Mutating a minibinder against a DUF6310 domain

The target is a DUF6310 domain-containing protein from Cystobacterineae.

Target sequence: MVDPDARTQPEPSGARLGPPAPPLVSGRRRPECEPIPKPHRGGDALHNWCADTFPPNAYPGKDVLVDGKLFDALQVGAPVLWEIKTDRFEAYSVFLQAQVVGDQVEELRREKRVAETCGYGFVVGVSSAAHKIALEQQERLLNIVVTECKR

Starting binder, 91 residues: MTEEELEEEELKEDIRMKLGFKGILKGLSMSPEYNEFINDPETKKLIEKPTRKNVRKLFNKLKKIAKKLLKDDPDKLKDAIQYIELKELNQ

Folding the sequences together gives this model.
């Protein structure tokens, strides 16, 4: 029996940030790794707008559930999952910056692991270069881009 | 367990984690006020049905604890309130 949708997937765009997704191996993604769109949970209007606009999101207005973990977006045209942070990081005290970065790195390591185990790329969008630098200093393996999404 | 059930359990666990304090604020989690809050049956009930309204209620209670414990340290209180609000926003 021929799988009718095996050859209809568009060629990935080369213009997107983050690592390319690995190719599918001889067929279908595991069932737990299939992306399930869910209405945005949490975040405010600016965060959700950024998550829909910047990657951009294949499911506007929706988070993406993969293997029990919610991601802010699935990139249009590539199997890349996104987490969007819209912190005004430079406005935090030095104390709060350290607290926030510590929490975020722990969360992002878990999300990266889930995404990559399912064969997705994983990209973090942040609103400032200072935030990107602080995260990279704690975890060099994160792919972090600065968005234009400012509070 | 279905993907929807995994999502629900991840949400509840994420909320439980975010109601705690780490690092320099960890002392707030050691207070009698925090212990009463986290062990209150009403708190457990709100976590089990994490509607937007119930999540707001949880984080408002957490802010009240921070305000009581840090009333004599306004800079630390400001940081603690911002931290709690950021945890709520990331739900």
């Amino acid at each position: 029996m021929v799988d009718p949708d095996a050859r209809t997937q568009p060629e990935p765009s080369g213009a997107r940030l983050g690592p390319p997704a690995p190719p599918l191996v001889s067929g279908r993604r595991r069932p737990e790794c299939e992306p399930i769109p869910k209405p945005h949970r949490g975040g405010d209007a600016l965060h959700n707008w950024c998550a829909d606009t910047f990657p951009p999101n294949a499911y506007p207005g929706k988070d993406v559930l993969v293997d029990g973990k919610l991601f802010d977006a699935l990139q249009v045209g590539a199997p890349v999952l996104w987490e969007i942070k819209t912190d005004r990081f430079e406005a935090y005290s030095v104390f709060l910056q350290a607290q926030v970065v510590g929490d975020q790195v722990e969360e992002l390591r878990r999300e990266k692991r889930v995404a990559e185990t399912c064969g997705y790329g994983f990209v973090v969008g942040v609103s400032s270069a200072a935030h990107k630098i602080a995260l990279e200093q704690q975890e060099r393996l994160l792919n972090i881009v600065v968005t234009e999404c400012k509070r | 367990m279905t993907e929807e059930e995994l999502e629900e359990e991840e949400l509840k666990e994420d909320i439980r984690m975010k109601l705690g304090f780490k690092g320099i604020l960890k002392g707030l989690s050691m207070s009698p006020e925090y212990n009463e809050f986290i062990n209150d049956p009403e708190t457990k009930k709100l976590i089990e049905k994490p509607t937007r309204k119930n999540v707001r209620k949880l984080f408002n209670k957490l802010k009240k604890i921070a305000k009581k414990l840090l009333k004599d340290d306004p800079d630390k209180l400001k940081d603690a309130i911002q931290y709690i609000e950021l945890k709520e926003l990331n739900q």

Nothing was measured at the bench; every structure and every effect on binding comes from computation.

Round 1. With I24S engineered into the binder, the target was predicted to find it an essentially unchanged partner. Ile24, in a binder loop, had packed against the target's Phe95, whereas the small, polar serine only grazed Phe95 and Gln99. That hydrophobic contact apparently counted for little, and the starting design remained the incumbent.

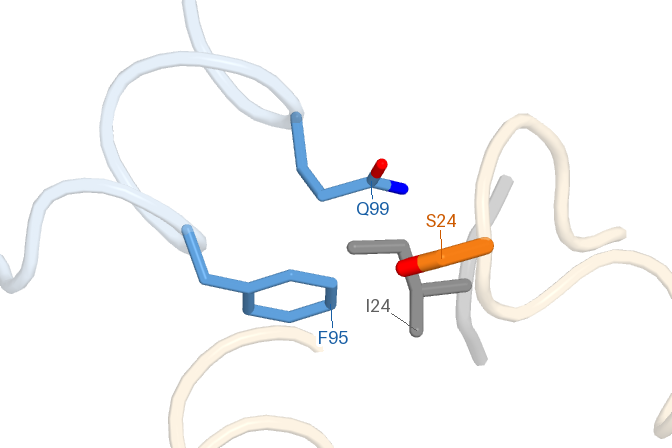
I24S beside the target's Phe95 and Gln99, with the old side chain gray, the new one orange and target residues blue. Dashes in these pictures mark polar contacts in a single prediction; some don't hold up in repeat predictions, and the text doesn't count them.

Round 2. With R52E+Q91R, the modelled complex seemed about as tightly bound as before. Position 52, in the binder's helix 5, made no lasting target contact with either charge. At the C-terminus, Gln91 had also been free, and its replacement lay near the like-charged target Arg151. The binder's Ile24 gained a backbone hydrogen bond to the target's Gln99, but the pair was not kept.

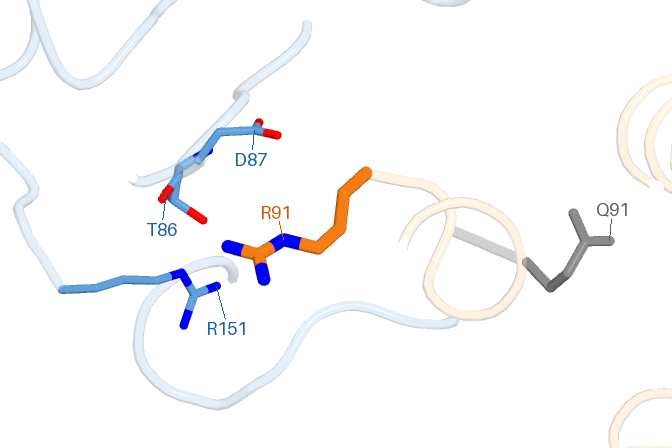
Q91R with the target's Thr86, Asp87 and Arg151, the old binder laid onto the new pose.

Round 3. R52E alone left the predicted interaction undisturbed. Neither arginine nor glutamate engaged the target, so the charge reversal had no partner to act on. The backbone bond from the binder's Ile24 to the target's Gln99 appeared again, without displacing the incumbent.

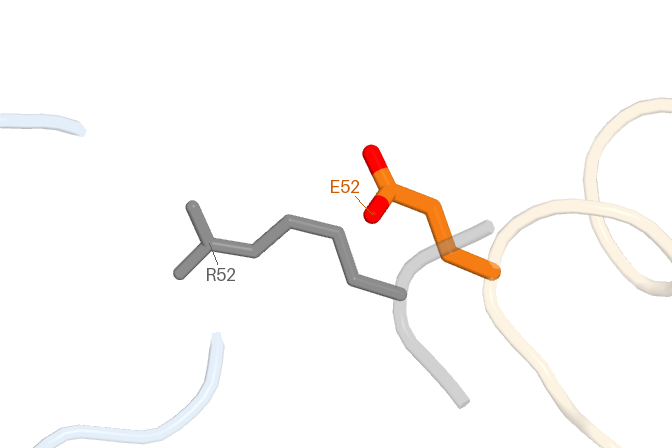
R52E, with no target residue near enough to draw.

Round 4. M30D+R52E had no appreciable effect on computed binding. Position 30, in the binder's helix 2, stayed clear of the target as either methionine or aspartate, as did position 52 with either residue. The same Ile24 backbone bond formed, and the incumbent stood.

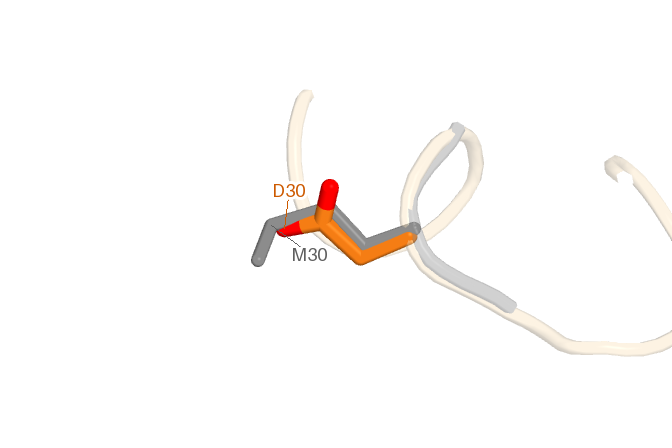
M30D, the old binder laid onto the new pose, with no target residue in range.

Round 5. Within the binder, Q91R by itself did not materially alter the predicted affinity. This time the arginine brushed the target's Arg41, Gly42 and Gly43 loop, suggesting that it had no settled site, and it was not retained. The binder's Ile24 again bonded to the target's Gln99; having accompanied unrelated mutations, that bond probably reflected play in the model.

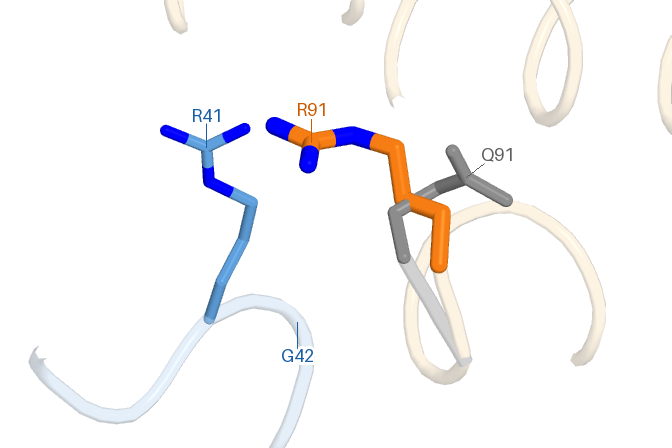
Q91R next to the target's Arg41 and Gly42.

Round 6. Given Y83D, the target was predicted to find the binder a far looser partner. Tyr83, in the binder's helix 6, had lain against Leu96, Gln99 and Asp103 of a target helix and hydrogen-bonded to Asp103. With aspartate, the model could no longer place the binder reliably. The likely reason was that the mutation removed a broad packing surface and put a negative charge near both a leucine and another carboxylate. Tyrosine stayed.

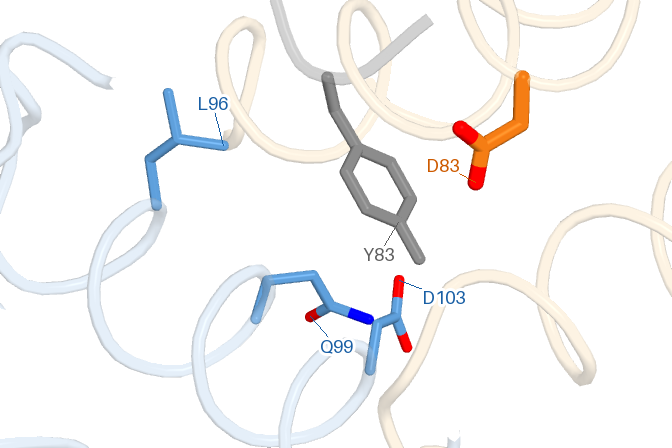
Y83D with the target's Leu96, Gln99 and Asp103, the variant laid onto the earlier design's pose.

Round 7. With Y83V, the modelled complex seemed more loosely bound, though the loss was smaller than with aspartate. Valine still packed on the target's Leu96 and Gln99 but gave up both the packing and the hydrogen bond to Asp103. The binder's Lys87 formed a salt bridge to that aspartate and its Glu10 packed on the target's Lys69, without making up the difference. Hydrophobicity thus appeared to do part of the job, with tyrosine's reach and hydroxyl supplying the rest. The incumbent held.

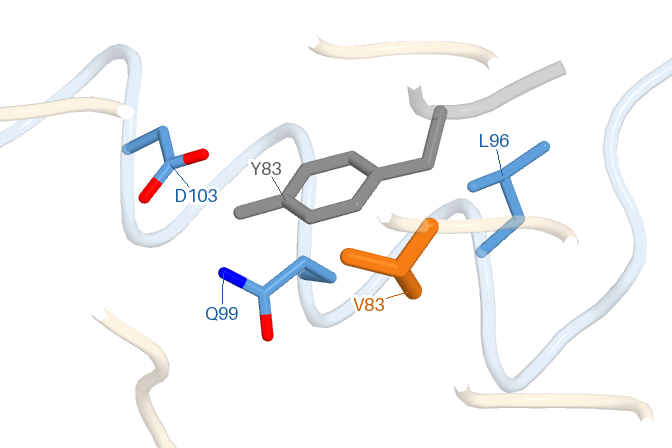
Y83V against the target's Leu96, Gln99 and Asp103.

Round 8. L25Y left the computed interaction much as it was. Leu25, in the binder's helix 2, had made no consistent contact, and the larger tyrosine only skimmed the target's Gln99. Salt bridges appeared from the binder's Glu3 and Glu7 to the target's Lys38 and Arg41, respectively, but brought no net gain, and the mutation was dropped.

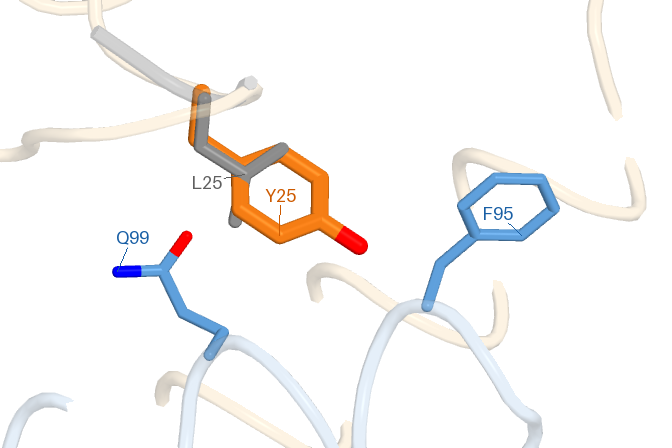
L25Y near the target's Phe95 and Gln99.

Round 9. E3M came out neutral for predicted binding. Glu3, early in the binder's helix 1, had only a glancing contact with the target's Ile36 and Leu65. Methionine might have suited those hydrophobic residues, but it never settled against them, and glutamate was retained.

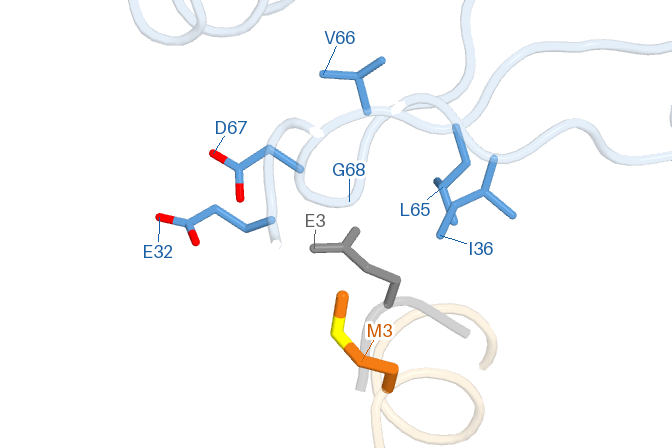
E3M with the target's Glu32, Ile36, Leu65, Val66, Asp67 and Gly68.

Round 10. The L86I+Q91R change increased the binder's predicted affinity and gave a new incumbent. In the binder's helix 6, Leu86 had packed only on the target's Tyr92, whereas isoleucine also reached Leu96 and Val100. Arg91 made a backbone-to-backbone hydrogen bond with the target's Thr86 and packed on its Arg151 despite their like charges. The pose shifted, with the binder's Glu7 forming a salt bridge to the target's Arg41 and its Glu10 packing on Lys69. Since Q91R alone had been neutral, a better fit of the branched isoleucine to the hydrophobic patch was a plausible cause, but L86I was never tested separately and the two may have acted together.

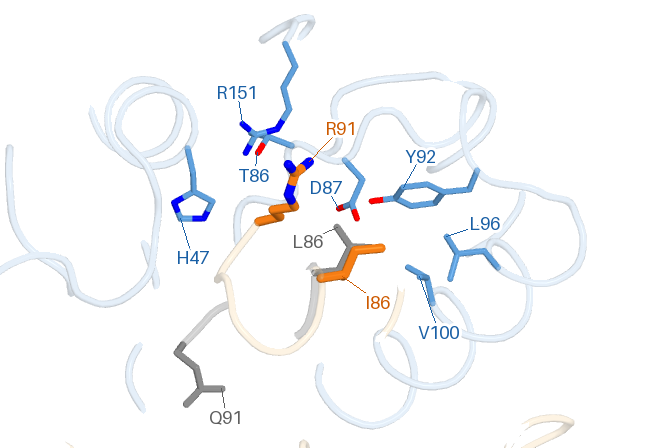
L86I+Q91R among the target's His47, Thr86, Asp87, Tyr92, Leu96, Val100 and Arg151.

Round 11. With L6F+N90L built in, the target was expected to find the binder neither tighter nor looser than the incumbent. Phenylalanine in the binder's helix 1 packed on the target's Gly68, which Leu6 had only grazed. In the binder's tail, Asn90 had brushed the target's Gly42 and His47, and leucine brushed only Gly42. The binder's Arg91 gained packing on His47, while its Glu3 and Glu10 lost theirs on the target's Ile36 and Lys69. These changes may have cancelled, and neither mutation was kept.

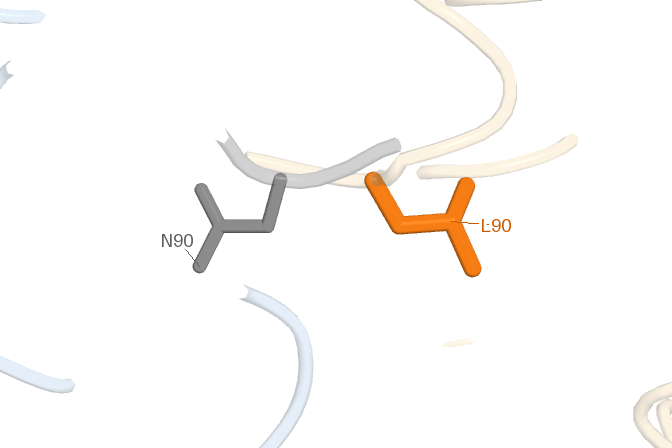
N90L, the old binder laid onto the new pose, with no target residue close enough to show.

Round 12. With E7Q+G23Q, the modelled complex seemed less tightly bound, and the pair was discarded. Glutamine at binder position 7 kept the packing on the target's Lys38 and Leu70 but lost glutamate's salt bridges to Lys38 and Arg41. Gln23, in a binder loop, packed on the target's Gln99, which glycine had scarcely reached, and the binder's Leu89 picked up the target's Asp44. Removing a charge opposite a basic patch could explain the loss, but so could straining a loop by replacing its glycine; no variant separated the two.

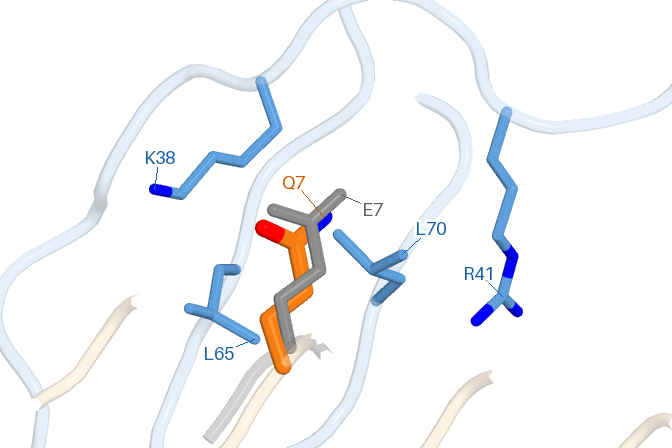
E7Q with the target's Lys38, Arg41, Leu65 and Leu70.

Round 13. Under E13D+I24L, the predicted interaction was essentially undisturbed. Neither acid at position 13, in the binder's helix 1, held a target contact. Leu24 packed on the target's Phe95 as isoleucine had, and made a backbone hydrogen bond to Gln99. Together with the serine result, this marked position 24 as tolerant. The incumbent was unchanged.

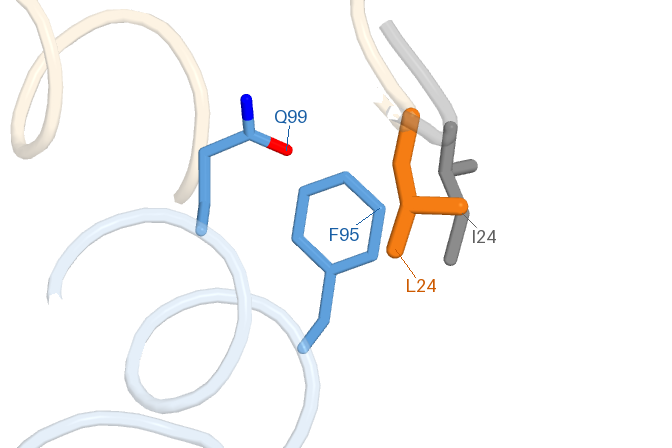
I24L beside the target's Phe95 and Gln99.

Round 14. E10D was favorable for computed binding and joined the incumbent. Glu10, in the binder's helix 1, had packed on the target's Lys69 and Leu70, with a salt bridge to the former and a hydrogen bond to the backbone of the latter. Aspartate kept all but the Leu70 packing, while the binder's Glu7 lost its salt bridge to the target's Lys38. The contacts alone did not explain the gain, although a shorter side chain may pay less entropy to make the same polar bonds.

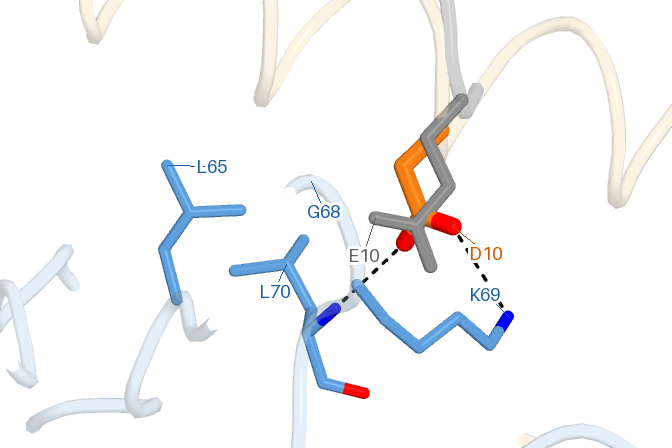
E10D with the target's Leu65, Gly68, Lys69 and Leu70.

Round 15. On this background, R52E did not noticeably alter the binder's predicted affinity. Position 52 still had no persistent contact with the target in either form, so arginine stayed.

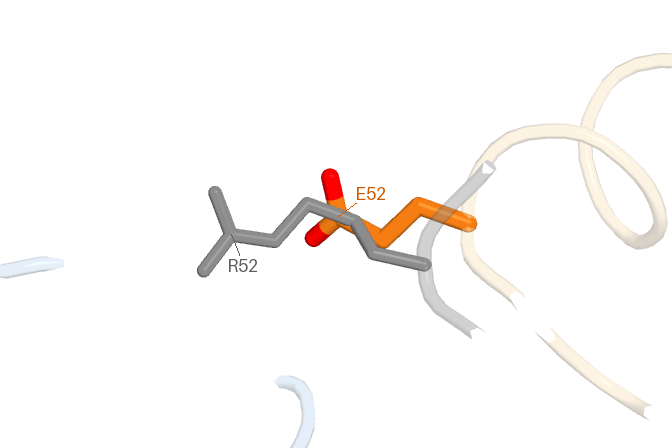
R52E, with no target residue within drawing distance.

Round 16. With S31D introduced, the target was predicted to find the binder a looser partner. Neither serine nor aspartate in this binder loop held a target contact, so any effect was presumably indirect. In the binder's helix 1, Asp10 lost its hydrogen bond to the backbone of the target's Leu70, and the salt bridge to the target's Lys38 passed from Glu3 to Glu7. How position 31 brought this about was unclear, and serine was kept.

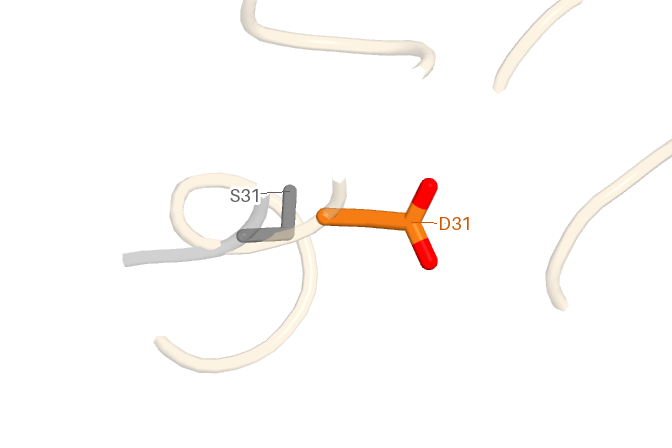
S31D, with no target residue near enough to show.

Round 17. With R91K, the modelled complex seemed more tightly bound, and this variant became the incumbent. The binder's Arg91 had by then held only a backbone hydrogen bond to the target's Lys85. Lysine preserved it, packed on the target's Arg41, Gly42, Gly43 and His47, and formed salt bridges to Asp63 and Asp72. Both residues are cationic, so fit was the likely difference: the compact ammonium group could apparently reach an acidic site that the broader guanidinium had not.

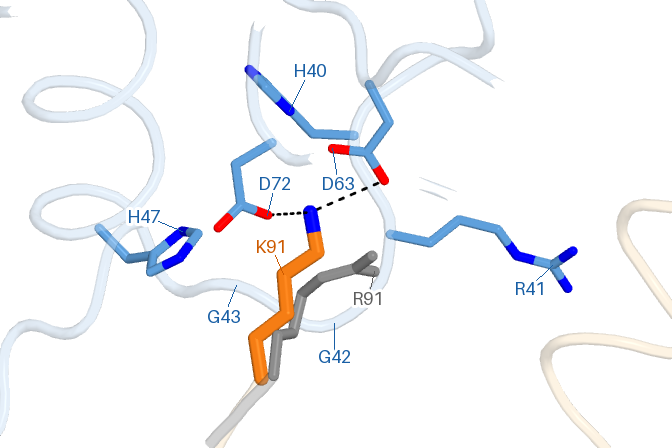
R91K among the target's His40, Arg41, Gly42, Gly43, His47, Asp63 and Asp72.

The best design overall carried E10D+L86I+Q91K. It had a confidently modelled interface and was predicted to bind far better than the starting design.

Final binder: MTEEELEEEDLKEDIRMKLGFKGILKGLSMSPEYNEFINDPETKKLIEKPTRKNVRKLFNKLKKIAKKLLKDDPDKLKDAIQYIEIKELNK

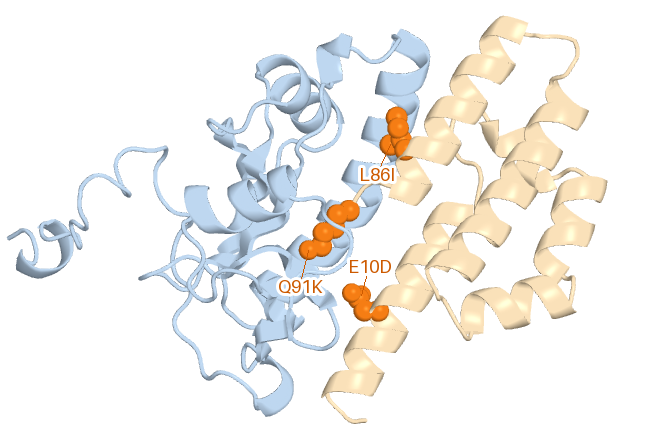
The whole final complex, target pale blue and binder pale orange, with side chains that differ from the start as orange spheres.

The predictions favor a binder that engages three parts of this target. The first is the helical face bearing Tyr92, Phe95, Leu96, Gln99, Val100 and Asp103. Here they favor tyrosine at binder position 83, which combines packing with a hydrogen bond to Asp103, and a hydrophobic residue at 86, where isoleucine was adopted as part of a pair. The binder's Ile24, Leu25, Asp79 and Gln82 add packing, and its Lys22 pairs with the target's Glu106.

The second is the basic surface formed by the target's Lys38, Arg41 and Lys69, which is met by the binder's acidic Glu3, Glu7, Glu8 and Asp10. The short aspartate is preferred to glutamate at 10, and Glu7 is worth keeping, although the evidence comes from a double mutation. The third is the site around the target's Asp63 and Asp72, where the predictions favor lysine over arginine at binder position 91.

The changes to avoid are a small or, above all, acidic residue at binder position 83, aspartate at 31, and the E7Q+G23Q combination. The substitutions tried at binder positions 3, 6, 13, 24, 25, 30, 52 and 90, some only in pairs, made little difference to predicted binding.